The target was the TipAS antibiotic-recognition domain-containing protein of Chitinimonas arctica, possibly a single domain of it.

Target sequence: MYRQEPSVHQQTGIDPDMMAYIGRAASQFRLSIYARYLDETEMARMRQHYGQNAVEWPPLISQVRGLMASGAAADSPSARELADRWNQLSRPFAGDDAATRQKLRLAMQEAPELLHGTGIDQAMLDYVRAGISSPT

Starting antibody Fv, numbered sequentially along each chain: VH: QVQLVQSGAEVKKPGASVKVSCKASGYTFTSYYMHWVRQAPGQGLEYMGWIDPKDGGTNYAQKFQGRVTMTRDTSISTVYMEVRRLRSDDTAVYYCATAENQKFVWGQGTLVTVSS VL: DIVMTQSPSSLSASVGDRVTITCRASQNVMNNLHWYQHEPGKAPKLLIYAASTLAGGVTSRFSGSGSGTDFTLTISTLQPEDFATYYCLQLLSDIFTFGGGTKVDIK

Predicted complex (target, then binder):
């Protein structure tokens, strides 16, 4: 169980070089976890594209959480629309390859600390996955 | 080409309301959130909130809760932002913005002046 | 709402100077911190996203660092086109918040 906050408590007077080190350590921790699942090509894509469409993610996360709280089914028309939007926004860093997306799901499932501070939890990931998986 | 075209400048008295329009073109209007940001004279940028054009869902910054309403008309790809009970400190340039395809595109801005 | 405290609010600098701007969040935003450049009469331009990643088409004179609550934008060698106002923006919450801005003026 992940019990530690991923951030270090800020203190007045902390050395600027120490603050840069703390920030890099948190980023390197996430990358080290992804590297256990992704090959080098997939990791290069992750490094290059993370943060693209960043402005779109927070409202989408809020709307998905709202649907879940309302009790809407994951295969409802509204949930499928948000799941499609989720899939589209993740494509720059996850690509179109189903194998890569499976690795990312496994990483987040096994290392939930990847989701800390994102507003995303495993229930939300399951909800979105069910919406994407709804058959034609 | 993505474009956001806003309605013209407005002059209002304290206590009145203003409704600014933002017409979108060049992208799938219902697939991207529309954000509103304002800038008072000599001040920084202030985020107001967002609307989902698909279903009309919104969320507003706490400062604007209860005074701001965002709506849309999908038939003309237009978002509206209304501020009620205007005060002199609501004088600002109001911008709509969308983040289609990695690029944050801004409307030209609408100056709203609130004076007695 | 997450408060972003940016400093300095303004500075005067010469072409060739190294400029450092800081931004502090009221809570941990991880790397959900972005830097924008705003020139009068133009739309804000994204410089840095995810705290440290240079946006496409942005000169390498710009760099960002930090994570959590404390972030820094650095301009290594100030150029005439860099005289503008700079904002940090947090995107952790769906209610975004800007820092107060830093106006960089020619000395």
């Amino acid at each position: 169980m992940y019990r530690q906050e991923p951030s270090v408590h800020q203190q007045t007077g902390i050395d600027p070089d120490m603050m840069a080190y703390i920030g890099r350590a948190a980023s390197q921790f996430r990358l080290s976890i992804y590297a256990r699942y992704l090959d080098e090509t997939e990791m290069a894509r992750m490094r290059q594209h993370y943060g693209q469409n960043a402005v779109e993610w927070p409202p989408l996360i809020s709307q998905v959480r709202g649907l879940m709280a309302s009790g809407a089914a994951a295969d409802s028309p509204s949930a499928r629309e948000l799941a499609d939007r989720w899939n589209q926004l993740s494509r720059p860093f996850a690509g179109d390859d189903a194998a890569t997306r499976q690795k990312l799901r496994l990483a987040m499932q096994e290392a939930p600390e990847l989701l800390h501070g994102t507003g995303i939890d495993q229930a939300m990931l399951d909800y979105v996955r069910a919406g994407i998986s709804s058959p034609t | 080409q993505v474009q956001l075209v806003q309605s013209g400048a407005e002059v209002k008295k304290p206590g009145a309301s203003v409704k600014v329009s933002c017409k979108a073109s060049g992208y799938t209007f219902t697939s991207y959130y529309m954000h509103w940001v304002r800038q008072a004279p000599g001040q920084g940028l202030e985020y107001m909130g967002w609307i989902d054009p698909k279903d009309g869902g919104t969320n507003y910054a706490q400062k604007f809760q209860g005074r701001v309403t965002m709506t849309r008309d999908t038939s003309i790809s237009t978002v509206y932002m209304e501020v009620r009970r205007l005060r002199s400190d609501d004088t600002a340039v109001y911008y709509c913005a969308t983040a289609e395809n990695q690029k944050f595109v801004w409307g030209q801005g609408t100056l709203v002046t609130v004076s007695s | 709402d997450i408060v972003m405290t940016q400093s300095p609010s303004s500075l005067s600098a010469s072409v060739g100077d190294r400029v450092t701007i800081t931004c502090r969040a009221s809570q941990n935003v991880m790397n959900n911190l972005h830097w924008y450049q705003h020139e009068p009469g133009k739309a804000p331009k994204l410089l840095i996203y995810a705290a440290s990643t240079l946006a496409g088409g942005v000169t390498s004179r710009f760099s960002g660092s930090g994570s959590g609550t404390d972030f820094t934008l650095t301009i290594s060698t100030l150029q005439p086109e860099d005289f503008a106002t700079y904002y940090c923006l947090q995107l952790l919450s769906d209610i975004f918040t800007f820092g107060g801005g830093t106006k960089v003026d020619i000395k």

All structures and outcomes here were computed predictions, and none was tested experimentally.

## Mutant 1

VH Tyr33→Phe versus the starting design: the advantage in predicted binding went to the starting design. In CDR-H1, the tyrosine had packed against target Pro59, Leu60, Gln63 and Arg85, with hydrogen bonds to the last two and to the Leu60 backbone. The mutant could not be placed reliably on the target. Phenylalanine lacks only the hydroxyl, so those polar contacts probably mattered.

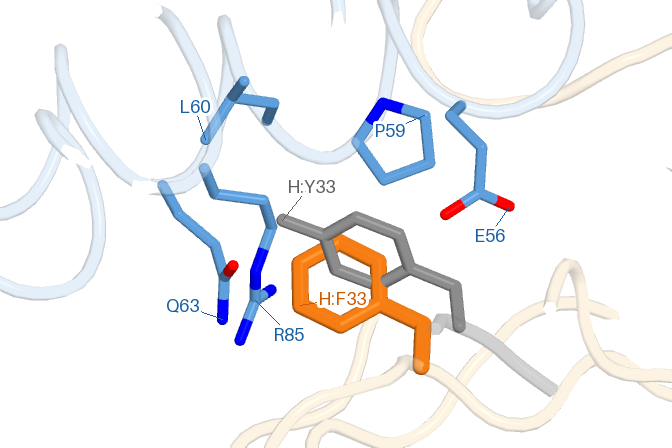
VH Tyr33→Phe overlaid near target Glu56, Pro59, Leu60, Gln63 and Arg85, with the old side chain gray, the new one orange and the target blue. In every panel, a dashed line is a polar contact in that particular model; the text counts only contacts that most of the models share.

## Mutant 2

With VL Asp94→Ser engineered into the starting design, the target was predicted to find it a looser partner. This CDR-L3 aspartate had rested against target Pro58, Pro59 and Ser62. Serine gave no dependable pose, perhaps because it was too short or lacked the carboxylate.

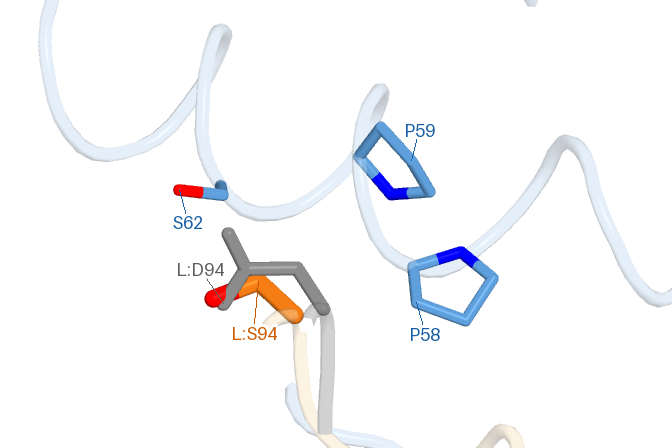
VL Asp94→Ser overlaid near target Pro58, Pro59 and Ser62.

## Mutant 3

As a result of VH Tyr33→Arg, predicted affinity was lost relative to the starting design. No reliable complex emerged. Arginine can donate hydrogen bonds, but it replaced a rigid ring with a flexible chain and would have brought positive charge near target Arg85. Together with the phenylalanine result, this suggested a need for both ring and hydroxyl.

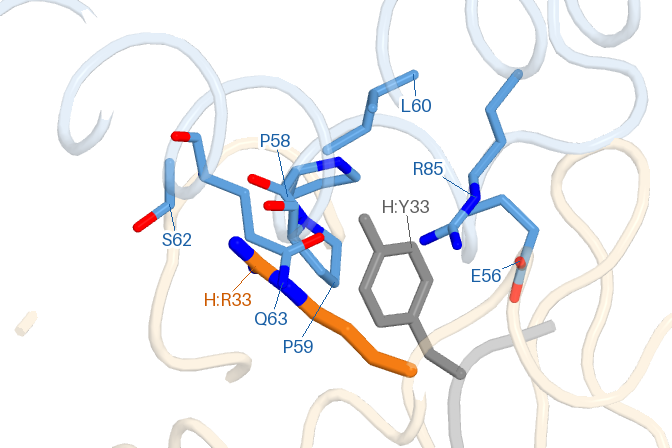
VH Tyr33→Arg overlaid near target Glu56, Pro59, Leu60, Gln63 and Arg85.

## Mutant 4

Between VH Trp50→Ile and the starting design, predicted binding favored the starting design. The CDR-H2 tryptophan had lain against target Pro59 and Gln63, whereas the mutant's placement was uncertain. Flat aromatic faces pack well on proline, and a smaller, branched isoleucine probably could not cover the same surface.

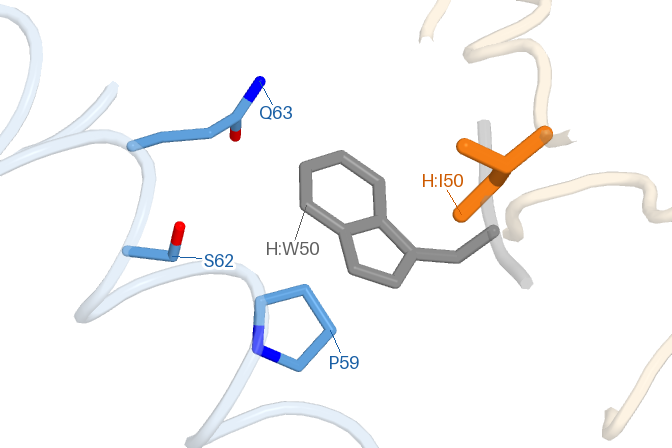
VH Trp50→Ile overlaid near target Pro59, Ser62 and Gln63.

## Mutant 5

Given VL Met30→Asp, the starting design became a looser predicted partner for the target. The methionine, in CDR-L1, had leaned on Gly117 in a target loop. Aspartate yielded no trustworthy pose, and a short, charged group was plausibly a poor replacement for that nonpolar contact.

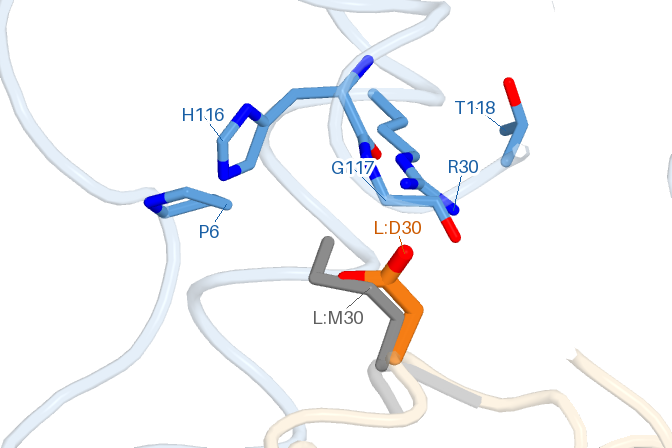
VL Met30→Asp overlaid near target His116, Gly117 and Thr118.

## Mutant 6

Through VH Asp52→Asn, a great deal of predicted affinity was gained over the starting design, and this mutant became the current lead. The CDR-H2 aspartate had formed a salt bridge with target Arg85. Asparagine gave that up but kept the packing and hydrogen bond with target Gln63.

The pose shifted: the VH Ser31 backbone gained a hydrogen bond to target Arg85, VH Tyr32 met target Glu56, and VL Asp94 left target Pro59. A neutral amide costs less to bury than a carboxylate, which may have outweighed the salt bridge.

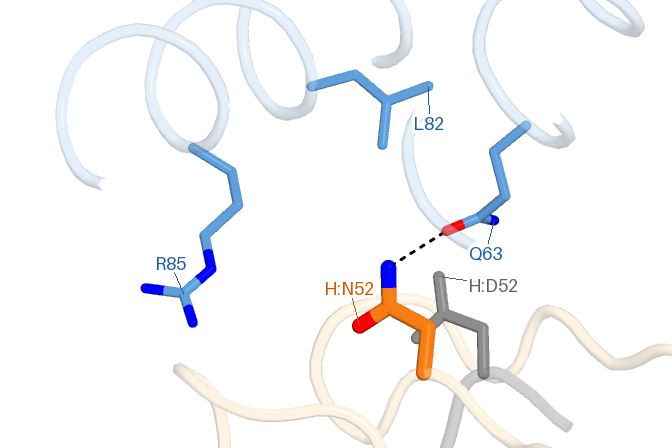
VH Asp52→Asn beside target Gln63, Leu82 and Arg85.

## Mutant 7

VL Asn32→Ser + VL Asp94→Glu versus the current lead: the predicted advantage stayed with the lead. VL Asn32, in CDR-L1, had hydrogen-bonded to the target Gly117 backbone, while VL Asp94 had touched target Pro58 and hydrogen-bonded to Ser62. Neither replacement held a consistent contact.

The pose also moved, breaking the hydrogen bonds from VH Ser31 to target Arg85 and from VH Tyr33 to target Leu60. Altered side-chain reach may have been responsible, but the effects of the two substitutions could not be separated.

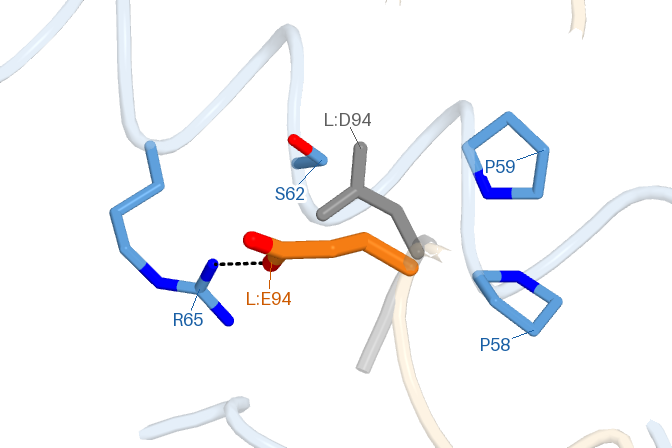
VL Asp94→Glu beside target Pro58, Pro59, Ser62 and Arg65.

## Mutant 8

With VH Asn59→Phe built into the current lead, the target was expected to find it a much looser partner. This CDR-H2 asparagine had only grazed target Ser62, yet the mutant had no reliable pose. So faint a contact did not explain the loss, though the bulky ring may have crowded its neighbors.

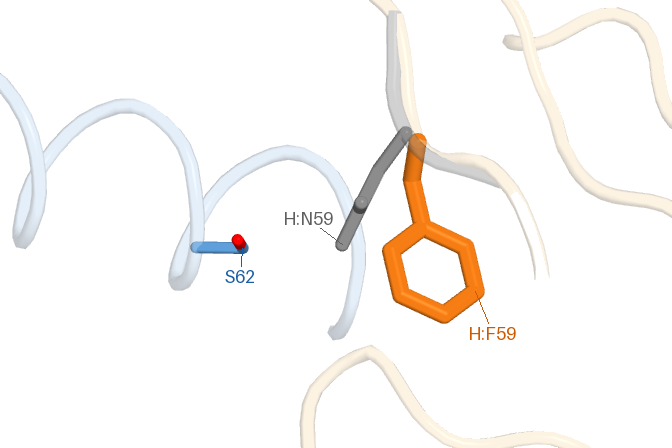
VH Asn59→Phe overlaid near target Ser62.

## Mutant 9

As a result of VL Asp94→Leu, much of the current lead's predicted affinity was lost. Leucine resembles aspartate in shape, but its side chain could not supply the hydrogen bond to target Ser62, and no convincing complex formed. Taken with serine and glutamate, it suggested that both length and polarity mattered here.

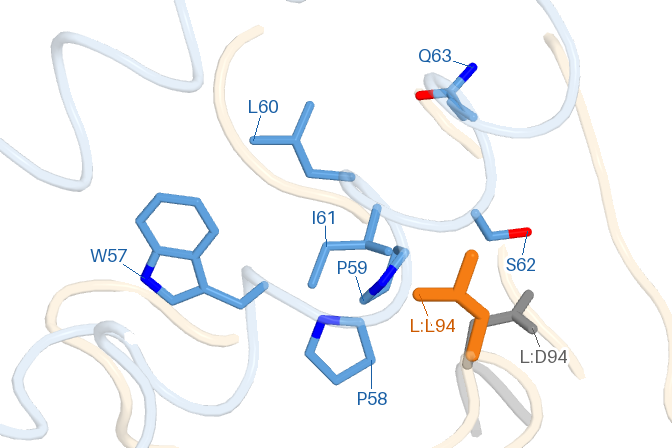
VL Asp94→Leu overlaid near target Pro58, Pro59 and Ser62.

## Mutant 10

Set against the current lead, VH Asn52→Asp + VL Ala50→Ser was at a large predicted disadvantage. The asparagine had hydrogen-bonded to target Gln63, whereas the CDR-L2 alanine had made no lasting contact. The mutant could not be docked with confidence. Undoing the gain of mutant 6 was the likelier cause, although the serine was never tested alone.

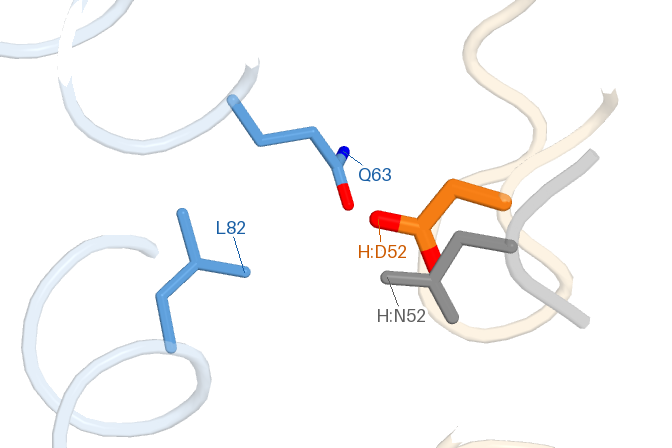
VH Asn52→Asp overlaid near target Gln63 and Leu82.

## Mutant 11

Once VH Tyr32→His was introduced, the target was predicted to find the binder a far tighter partner, and the mutant took over as the current lead. The CDR-H1 tyrosine had packed against target Glu56, which histidine only brushed. The pose shifted so that, in CDR-H3, VH Ala99 met target Glu56 and VH Asn101 met target Gln52. The smaller ring may have let that loop settle closer.

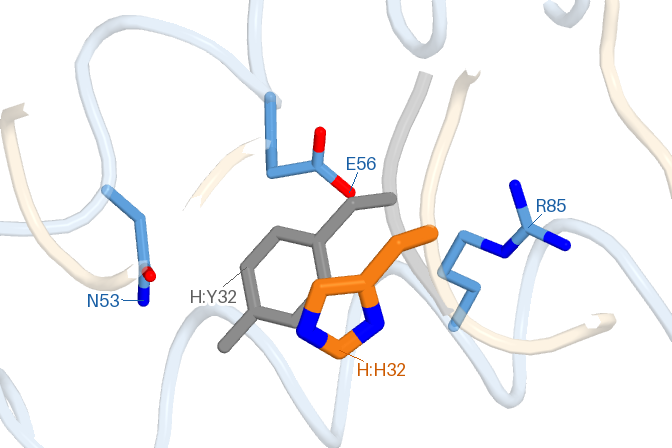
VH Tyr32→His beside target Asn53, Glu56 and Arg85.

## Mutant 12

With VH Asp55→Leu + VL Leu92→Val, predicted affinity was neither appreciably gained nor lost, so the current lead was kept. In CDR-H2, leucine traded the aspartate's hydrogen bond to target Gln63 for packing against target Glu81 and Leu82, possibly an even exchange. In CDR-L3, valine skimmed target Pro58 and Gly117 just as leucine had.

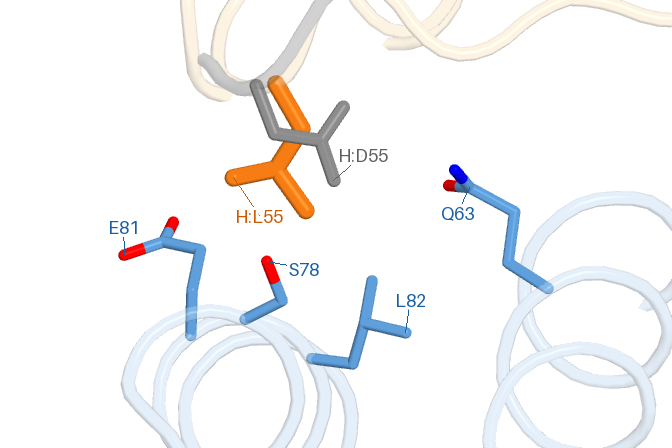
VH Asp55→Leu beside target Gln63, Ser78, Glu81 and Leu82.

## Mutant 13

VH Gly57→Asn versus the current lead was about a tie in predicted binding, and the substitution was not retained. Both residues made only marginal contact with target Gln63 from CDR-H2, so the added amide apparently found little to do. VH Asn101 lost its packing on target Gln52 at no evident cost.

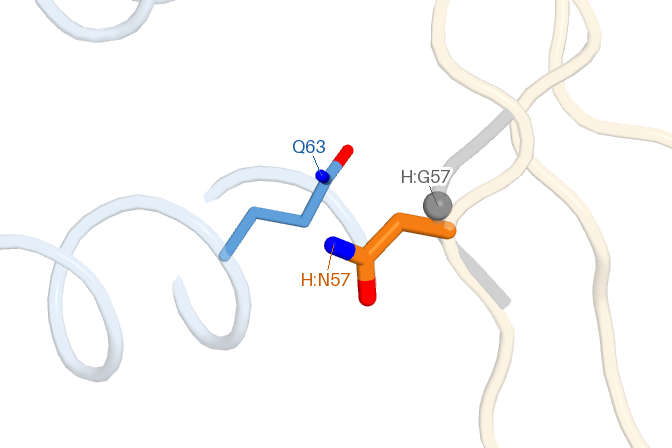
VH Gly57→Asn beside target Gln63.

## Mutant 14

With VH Ala99→Gly + VH Lys103→Asp engineered into CDR-H3, the target was predicted to find a tighter partner than the current lead, and both were kept. Alanine had packed against target Val55 and Glu56, which glycine scarcely reached. Lysine had made no stable contact, while aspartate lightly touched target Val55.

In the shifted pose, VH His35 hydrogen-bonded to the target Val55 backbone, and VH Gln102 hydrogen-bonded to the target Tyr50 backbone and packed on Gly51. VH Asn101 left target Gln52. Repositioning of the loop probably produced the gain, but neither substitution could be credited alone.

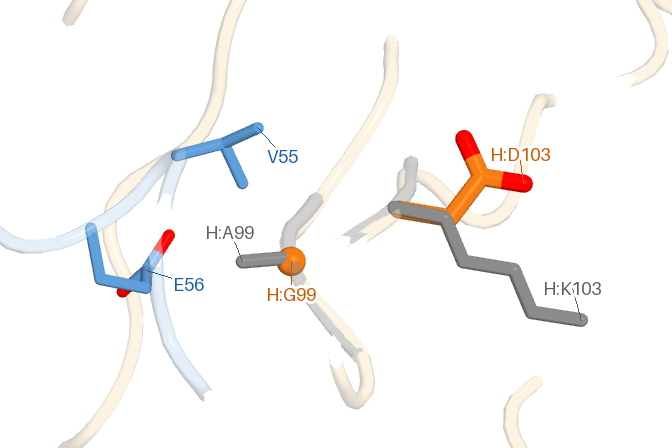
VH Ala99→Gly + VH Lys103→Asp beside target Val55 and Glu56, with the old binder overlaid on the new pose.

## Overall result

Mutant 14 was the best design, with a confidently modelled interface and far better predicted binding than the start. It carried VH Tyr32→His + VH Asp52→Asn + VH Ala99→Gly + VH Lys103→Asp, with VL unchanged.

Final sequence: VH: QVQLVQSGAEVKKPGASVKVSCKASGYTFTSHYMHWVRQAPGQGLEYMGWINPKDGGTNYAQKFQGRVTMTRDTSISTVYMEVRRLRSDDTAVYYCATGENQDFVWGQGTLVTVSS VL: DIVMTQSPSSLSASVGDRVTITCRASQNVMNNLHWYQHEPGKAPKLLIYAASTLAGGVTSRFSGSGSGTDFTLTISTLQPEDFATYYCLQLLSDIFTFGGGTKVDIK

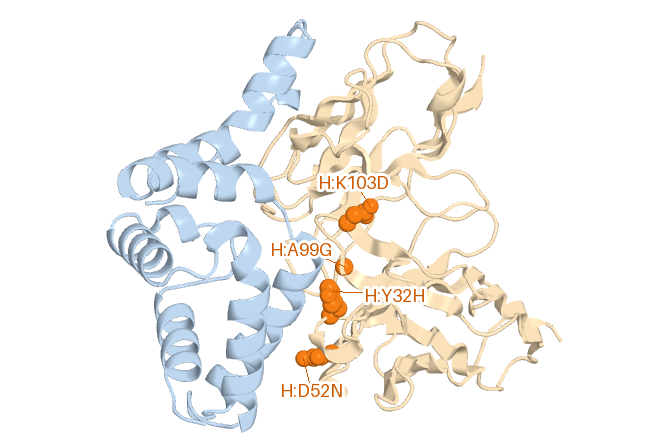
The whole final complex, with the target pale blue, the binder pale orange and the substituted side chains as orange spheres.

## What the predictions favored

The interface centered on the target's helical stretch from Ala54 to Gln63. The predictions favored a hydroxyl-bearing ring at VH Tyr33, a broad aromatic at VH Trp50 and a neutral amide at VH Asn52, which finally hydrogen-bonded to both target Gln63 and Arg85. They also preferred the short carboxylate of VL Asp94 beside target Ser62 and nonpolar VL Met30 against target Gly117. VH Phe104, VL Leu91 and VL Phe96 surrounded target Val55, though none was varied.

Smaller residues at VH 32 and VH 99, the latter paired with VH Asp103, accompanied better predicted poses, while VH 55, VH 57 and VL 92 tolerated the changes tried. The predictions argued against aspartate at VH 52 or VL 30, a bulky ring at VH 59, and every tested replacement of VH Tyr33, VH Trp50 or VL Asp94.